Minibinder variants against a Bifidobacterium DUF4192 family protein

Target sequence: MEATQCGIVPSMGLPKPESGTTEEVHDMGGICNGDDGGKCKGGYEYDLRSRIQEPRSSEAGVGERLMSFSERELDDTGRLLRERCREGGMCDAIRAYLQNPLDHWMDALRCGEGLGRTDMAAFAVGMNRTLAIRDALLISIILDEERCPREFLLDFASRPMLPRNARRLEKLLSESFHDAAAHPDMKRCSRGIGTLFDIIEAVPESYHVQPLAVIGYVLWWLGDDRAMLCAMRALAIDEGCSLAAIVCSAVHRHVGPAWIGETTGDTP

Starting binder, 71 residues: MTYEERIRELVDKLDSEEIKEAVDEFLDEDGDDYYILSWFQMAYNMAEDDGDEAAEIYREIAEMLEEMLAD

The two are predicted to dock like this:
Amino acid sequence: MEATQCGIVPSMGLPKPESGTTEEVHDMGGICNGDDGGKCKGGYEYDLRSRIQEPRSSEAGVGERLMSFSERELDDTGRLLRERCREGGMCDAIRAYLQNPLDHWMDALRCGEGLGRTDMAAFAVGMNRTLAIRDALLISIILDEERCPREFLLDFASRPMLPRNARRLEKLLSESFHDAAAHPDMKRCSRGIGTLFDIIEAVPESYHVQPLAVIGYVLWWLGDDRAMLCAMRALAIDEGCSLAAIVCSAVHRHVGPAWIGETTGDTP
Amino acid sequence: MTYEERIRELVDKLDSEEIKEAVDEFLDEDGDDYYILSWFQMAYNMAEDDGDEAAEIYREIAEMLEEMLAD
């Protein structure tokens, strides 16, 4: 929470929120060009649209599904992670922490299988405690598995500062955001957003910030202007969430990925 | 003593080969400024919550990194 005052802010492929200079890209709204190409996007995941606009109370929905977590349960999970970091080193502890949950996460992205209770706690706490885990989950949603395999996700989440990981991440994001032919995988993105909302609805509000920020980023990648709603919900809970701030900035400045194509030079 | 020399000295006190290798690689090559700083800030917060005596070392490393990377 304190890091943002030094001017070191993550980009995640987006311009940093520095100035309100003029932005000429205005078409962020309603574009739903998915993996099926050309589909009007009233067709993807109507349930997700309602969860974006009318968030359910985490307490009410969670209790009914027996998936609810108290603050104490999640604090206990976090304490276990801290103990393992102290005993065996933070890199190895994070890698071990993700071994099984990441397999289940990737199955959720591939085929829509829901997360179990243990996995939901692991990701809620993991994203809350280590931003590299949050960002590993983010890139697993927006990039395909061939370019972003499980072993890279583990290496990145545990050692995100290493030059090899920084270069690879920058290259992957640049290729995706500057190539108009690099379209989102709408099914994968929809499953990722739904899974993150399942986590949000199971955990107390103090654990909502990072998942909401990731949802906001993924919606931005999809060209859905409701990215702002999710990012602002995250900022309302924690004004220091830099990922949410970057999403808000990109939406305000009308900066979008190249596949959202009014400005790509397609002339009639 | 340079910031890099101070940071390496503090990292040696942590008795962690993983941290030492990561920091050495970051300092010797173009690593990610955001993740290295946030990584040590997170390590400080975790160690402080546990009352771990390494917390002070993590704090000093984060401060040196913040100063070095500001300019």

The site on this DUF4192 family protein combined helices and loops. One side presented Arg82, Arg86 and Arg129 near Met90 and Cys91, and the other presented Asp135, Phe156 and a loop running from Arg159 to Leu162. The starting binder met these surfaces mainly through its second and third helices, and also touched the target's N-terminal segment.

All structures and binding effects here are computed estimates, still to be checked by experiment. Each mutant was made from and compared with the template, the best design up to that point, which was initially the starting binder.

1. Glu18Lys ranked far lower than the template. In the binder's second helix, Glu18 had rested against target Cys91 and hydrogen-bonded to the backbone of Asp92. Lysine might have been expected to relieve repulsion from that aspartate, yet the mutant could not be placed reliably. Loss of the backbone bond is one possible cause.

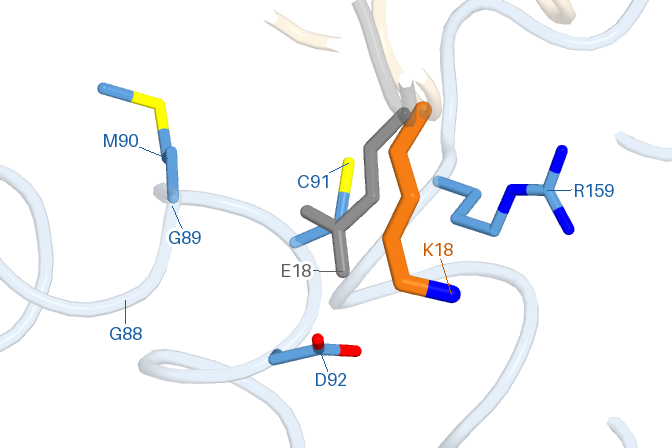
Glu18Lys near target Cys91, Asp92 and Arg159, with the old side chain in gray, the new one in orange and target residues in blue. Only one of the repeated predictions is pictured each time, with dashes for its possible hydrogen bonds; the description keeps to bonds found in a majority of the models.

2. Tyr35Phe was predicted to weaken binding. From the binder's third helix, Tyr35 had hydrogen-bonded to target Asp135 while lying against Phe156, Pro160 and Met161. Phenylalanine lacks only the hydroxyl, so the result suggested that this bond mattered, although the mutant's binding geometry was uncertain.

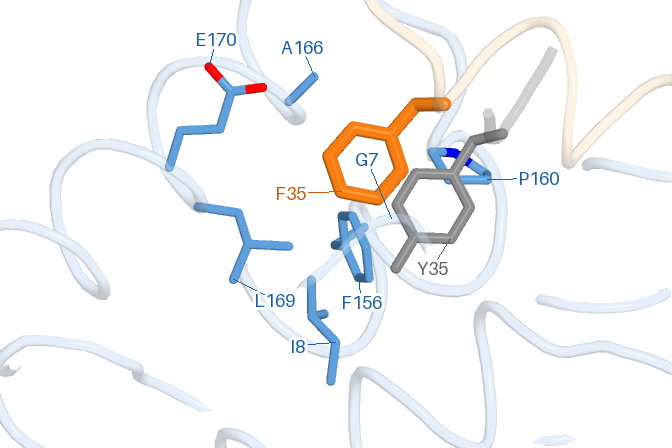
Tyr35Phe with target Phe156, Pro160 and Leu169.

3. Tyr34Lys + Trp39Ser + Asp49Glu was strongly disfavored by the calculation, and no dependable complex emerged. Along the third helix, Tyr34 had touched target Val9 and Pro10, Trp39 had covered target Met90, Pro160 and Met161, and Asp49 had paired with target Arg129. Removing the large indole from a nonpolar patch was a plausible cause, but the three effects could not be separated.

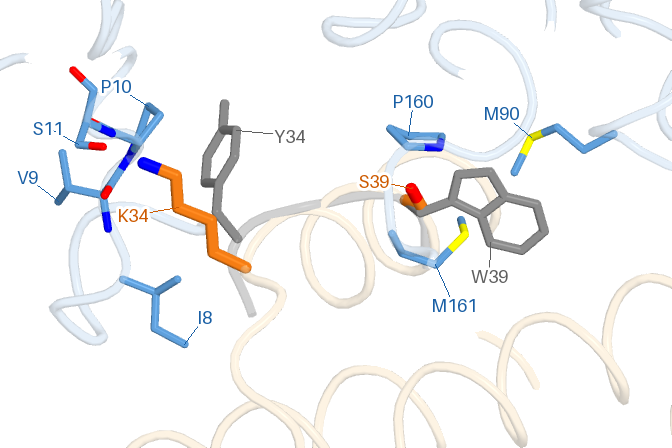
Trp39Ser and Tyr34Lys overlaid on the template's pose, with target Val9, Pro10, Met90 and Met161.

4. With Tyr35Asp, predicted binding was much weaker. The model gave no trustworthy arrangement to inspect. Aspartate presumably gave up the ring's contacts with target Phe156, Pro160 and Met161 while bringing a negative charge toward target Asp135.

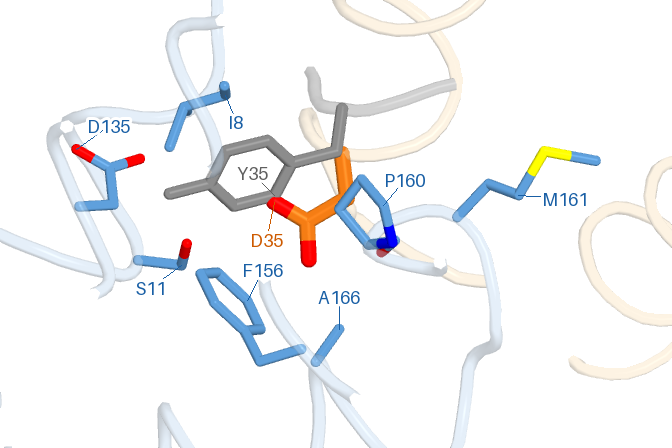
Tyr35Asp with target Asp135, Phe156, Pro160 and Met161.

5. Tyr35Glu also ranked far lower, again without a well-defined binding mode. The extra methylene did not make an acid acceptable, consistent with a largely nonpolar pocket that already held the target's own carboxylate at Asp135.

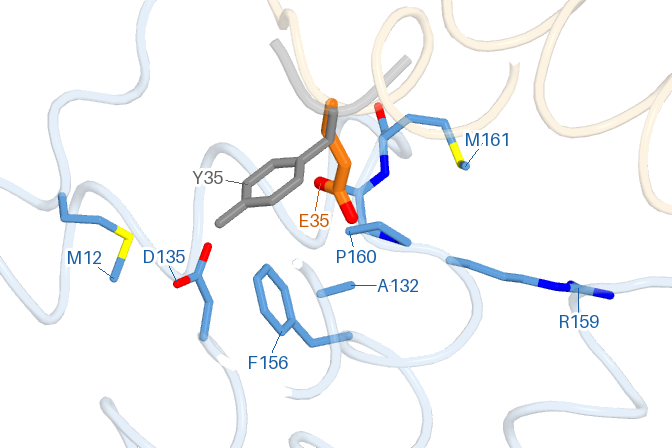
Tyr35Glu overlaid on the template's pose, with target Asp135, Phe156 and Pro160.

6. Tyr34Phe + Tyr35Val underperformed badly in silico, and its position on the target was unresolved. Valine is nonpolar but has neither tyrosine's reach toward target Phe156 nor a hydroxyl for target Asp135. The single changes at binder position 35 made it the likelier source of the loss.

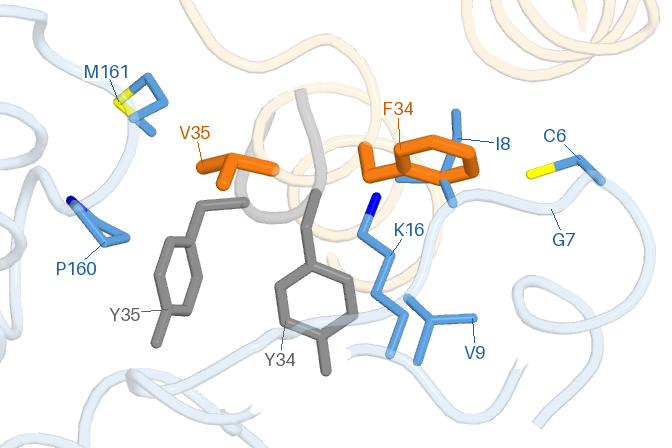
Tyr34Phe and Tyr35Val overlaid on the template's pose, with target Ile8, Val9, Pro160 and Met161.

7. The calculation strongly disfavored Trp39Val + Met42Tyr. Both original binder residues had leaned on target Met90, with Trp39 also reaching target Pro160 and Met161, and Met42 reaching target Thr130. Valine may have left a gap, or the rigid tyrosine may have crowded its neighbors. Without a credible model of the complex, neither explanation could be singled out.

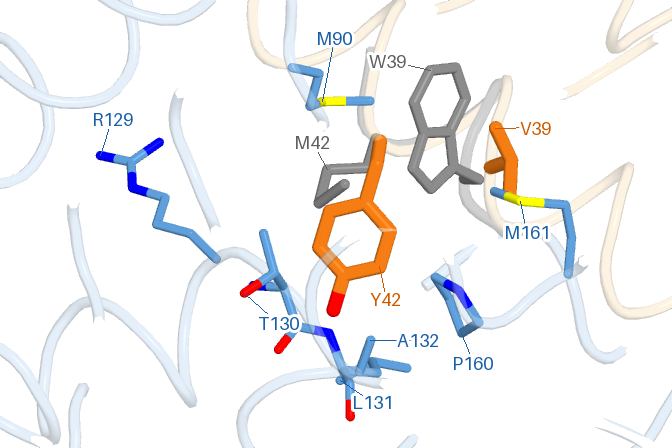
Trp39Val and Met42Tyr overlaid on the template's pose, with target Met90, Thr130, Pro160 and Met161.

8. Glu25Val + Gln41Ile ranked about level with the template and was not kept. Like the glutamate, Val25 lay against target Leu162 and Pro163, while Ile41 extended a contact with target Ala3 to Met1 and Glu2. Binder Glu29 lost touch with target Pro163. Making these two positions nonpolar brought no net benefit.

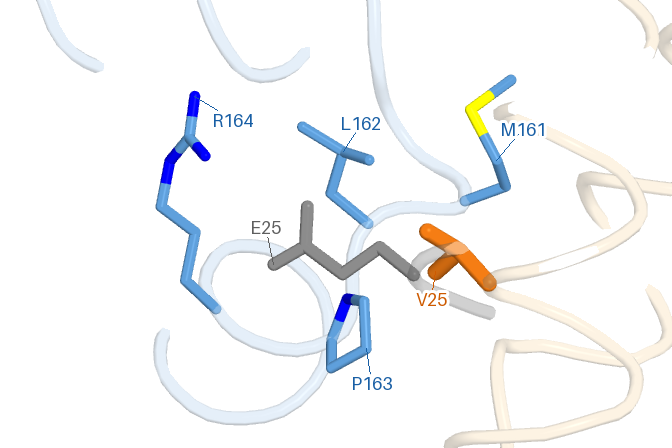
Glu25Val with target Leu162, Pro163 and Arg164.

9. Ala22Leu ranked far higher and became the template. The alanine, in the binder's second helix, had reached only target Met161, whereas leucine also met Cys91, Arg159 and Leu162. The larger nonpolar side chain probably filled vacant space beside the target loop. Binder contacts with target Ile8 and Pro10 disappeared, suggesting that they mattered less.

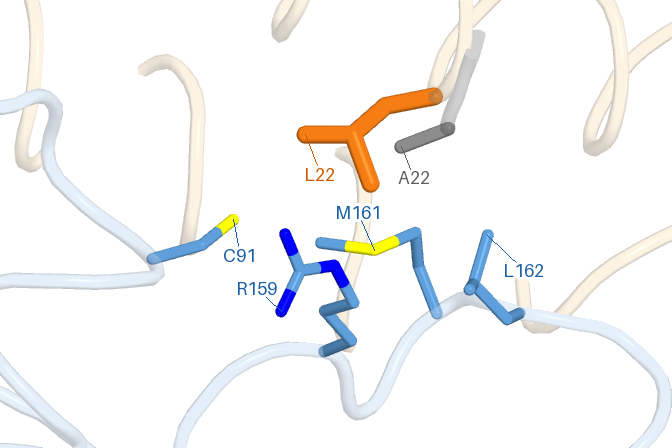
Ala22Leu with target Cys91, Arg159, Met161 and Leu162.

10. Ser38Asp was predicted to strengthen binding and was carried forward. The serine, in the binder's third helix, had no consistent partner. Aspartate touched target Leu131 and hydrogen-bonded to its backbone. Carboxylates readily accept bonds from exposed amides near the start of a helix, which likely explained the gain.

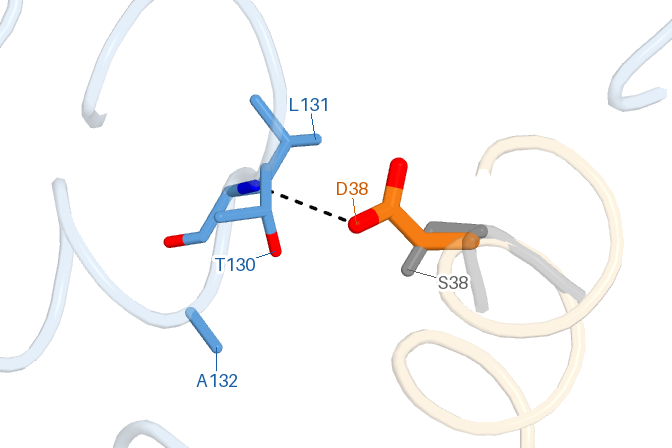
Ser38Asp with target Thr130, Leu131 and Ala132.

11. Asp32Ser + Tyr34Phe + Asp49Glu outperformed the template in silico and replaced it. In a binder loop, Ser32 preserved the backbone-to-backbone hydrogen bond with target Met161. Phe34 stayed against target Leu131 but released Val9 and Pro10. Asp49 had paired only with target Arg82 in this template, whereas the longer Glu49 bridged to both Arg82 and Arg129. That reach may have helped, though no mutant isolated it.

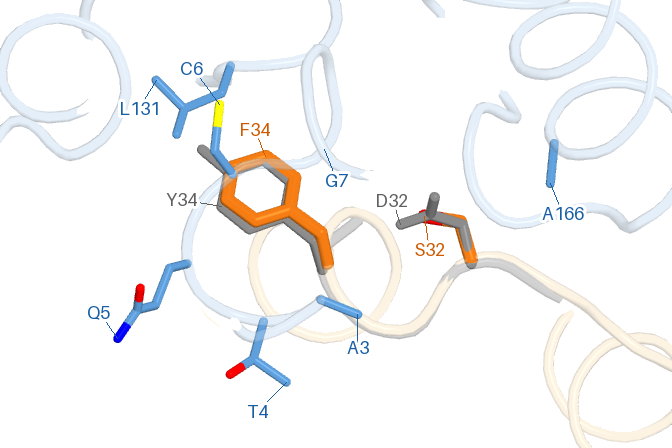
Asp32Ser and Tyr34Phe with target Leu131, Ala166 and the stretch from Ala3 to Gly7.

12. Asp50Ala made predicted binding much weaker and left the binder's placement in doubt. At the end of the third helix, Asp50 had formed salt bridges with target Arg82 and Arg86. Alanine can form neither, so the acid appeared to anchor this end of the interface.

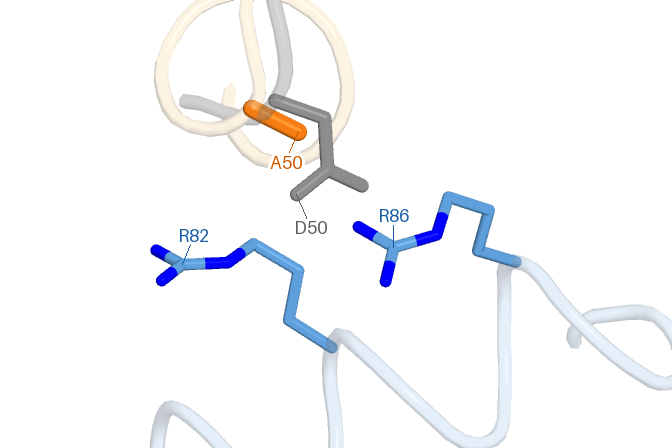
Asp50Ala with target Arg82 and Arg86.

13. Phe26Tyr + Ile36Ala was favored by the calculation, and both changes entered the template. Phe26, in the second helix, had only grazed target Met161. Tyrosine settled against it, and the smaller Ala36 kept contact from the third helix. Elsewhere, binder Glu29 gained a backbone hydrogen bond to target Arg167, Tyr35 reached target Leu169, and Asp38 met target Thr130. Binder Glu18 lost a bond to the target's Met90 backbone, and Ser32 lost its packing against target Met161. The pair may have let the helices reseat around the loop, but neither change could be credited alone.

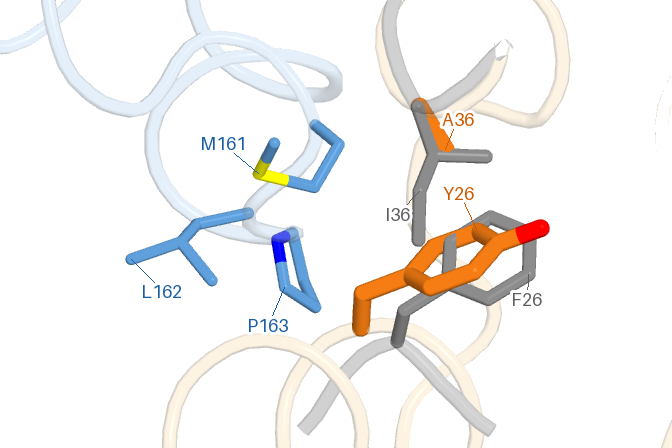
Phe26Tyr and Ile36Ala with target Met161, Leu162 and Pro163.

14. Phe34Tyr + Met42Leu left predicted binding essentially unchanged, so the template stood. Tyr34 added target Val9 to its contacts with Pro10 and Leu131. Leu42 held target Met90, Arg129 and Thr130 but no longer reached Leu81 or Ile94. Binder Asp38 gained a bond to the target's Ala132 backbone, while binder Met46 left target Arg129. These shifts were presumably minor or offsetting.

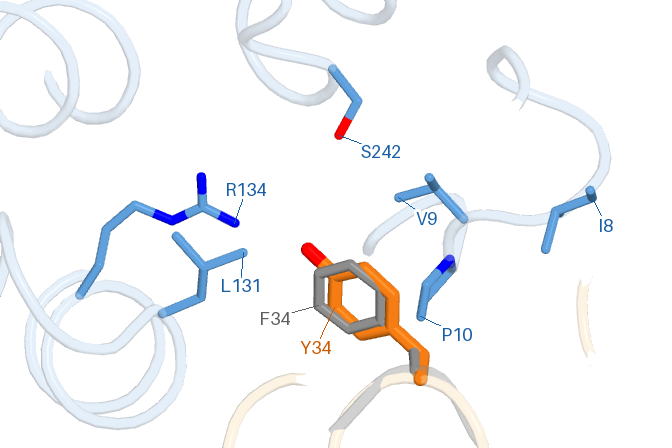
Phe34Tyr with target Val9, Pro10 and Leu131.

15. Ala36Lys ranked far below the template. Lysine still touched target Met161, but binder Leu22 lost target Arg159, and the hydrogen bonds from binder Glu29 and Trp39 to target Arg167 and Ser158, respectively, disappeared. New contacts from binder Glu18 and Met46 to target Met90 did not compensate. Since isoleucine and alanine had both been accommodated, a long, charged side chain probably disturbed the fit around the loop.

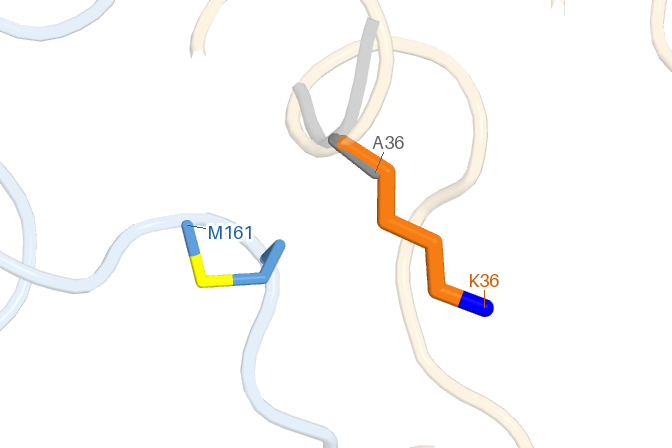
Ala36Lys with target Met161.

16. Phe34Tyr + Trp39Phe performed on a par with the template in silico and was not adopted. Tyr34 again picked up target Val9. Phe39 retained the tryptophan's contacts with target Met90, Cys91 and Met161 but lost its hydrogen bond to the Ser158 backbone. Set beside the mutants carrying serine or valine here, this suggested that aromatic coverage mattered more than that bond.

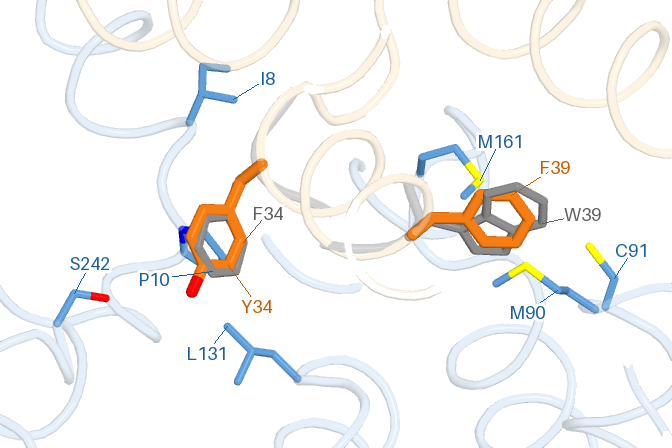
Phe34Tyr and Trp39Phe with target Pro10, Met90, Cys91, Leu131 and Met161.

17. Leu22Met was neither favored nor disfavored, and leucine was retained. Methionine kept target Met161 but gave up Cys91, Arg159 and Leu162, while binder Glu18 gained a salt bridge with target Arg159. Either that bridge compensated, or nonpolar bulk at position 22 mattered more than leucine's particular contacts.

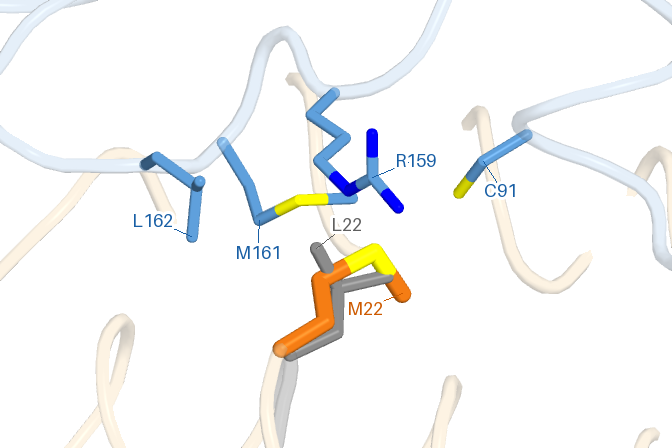
Leu22Met with target Cys91, Arg159, Met161 and Leu162.

The best design overall was mutant 13, which ranked far higher than the start and had a confidently predicted interface. It carried Ala22Leu + Phe26Tyr + Asp32Ser + Tyr34Phe + Ile36Ala + Ser38Asp + Asp49Glu.

Final sequence: MTYEERIRELVDKLDSEEIKELVDEYLDEDGSDFYALDWFQMAYNMAEEDGDEAAEIYREIAEMLEEMLAD

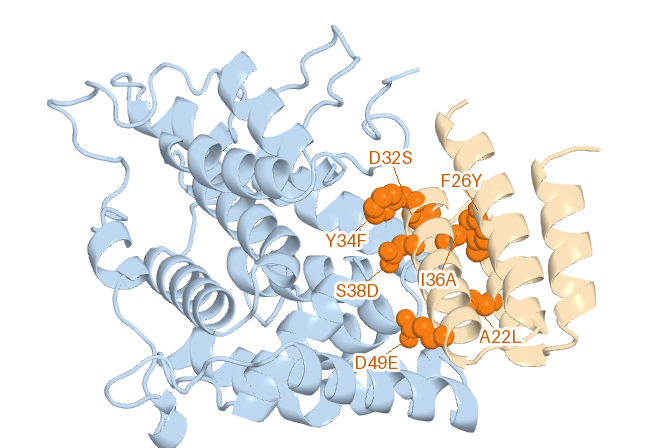
The final complex, with the target in pale blue, the binder in pale orange and side chains that differ from the start as orange spheres.

The predictions favored a binder that surrounded target Met161 and covered Met90 with nonpolar or aromatic side chains. That meant leucine or methionine at binder position 22, tryptophan or phenylalanine at 39, and Tyr26 together with Ala36. Position 35 called for tyrosine, whose ring lay against target Phe156 and Pro160 while its hydroxyl reached Asp135. Around this core, the calculation favored acids: Asp38 at the backbone of target Leu131, Asp50 against target Arg82 and Arg86, and, less certainly, Glu49 against target Arg82 and Arg129.

There was latitude for phenylalanine or tyrosine at binder position 34 and methionine or leucine at 42, and extra contacts with the target's N-terminal segment brought no evident gain. The predictions argued against lysine at 18 or 36, every tested replacement of Tyr35, and removal of the acid at 50. Small side chains at 39 also appeared unfavorable, though they were tried only alongside other changes.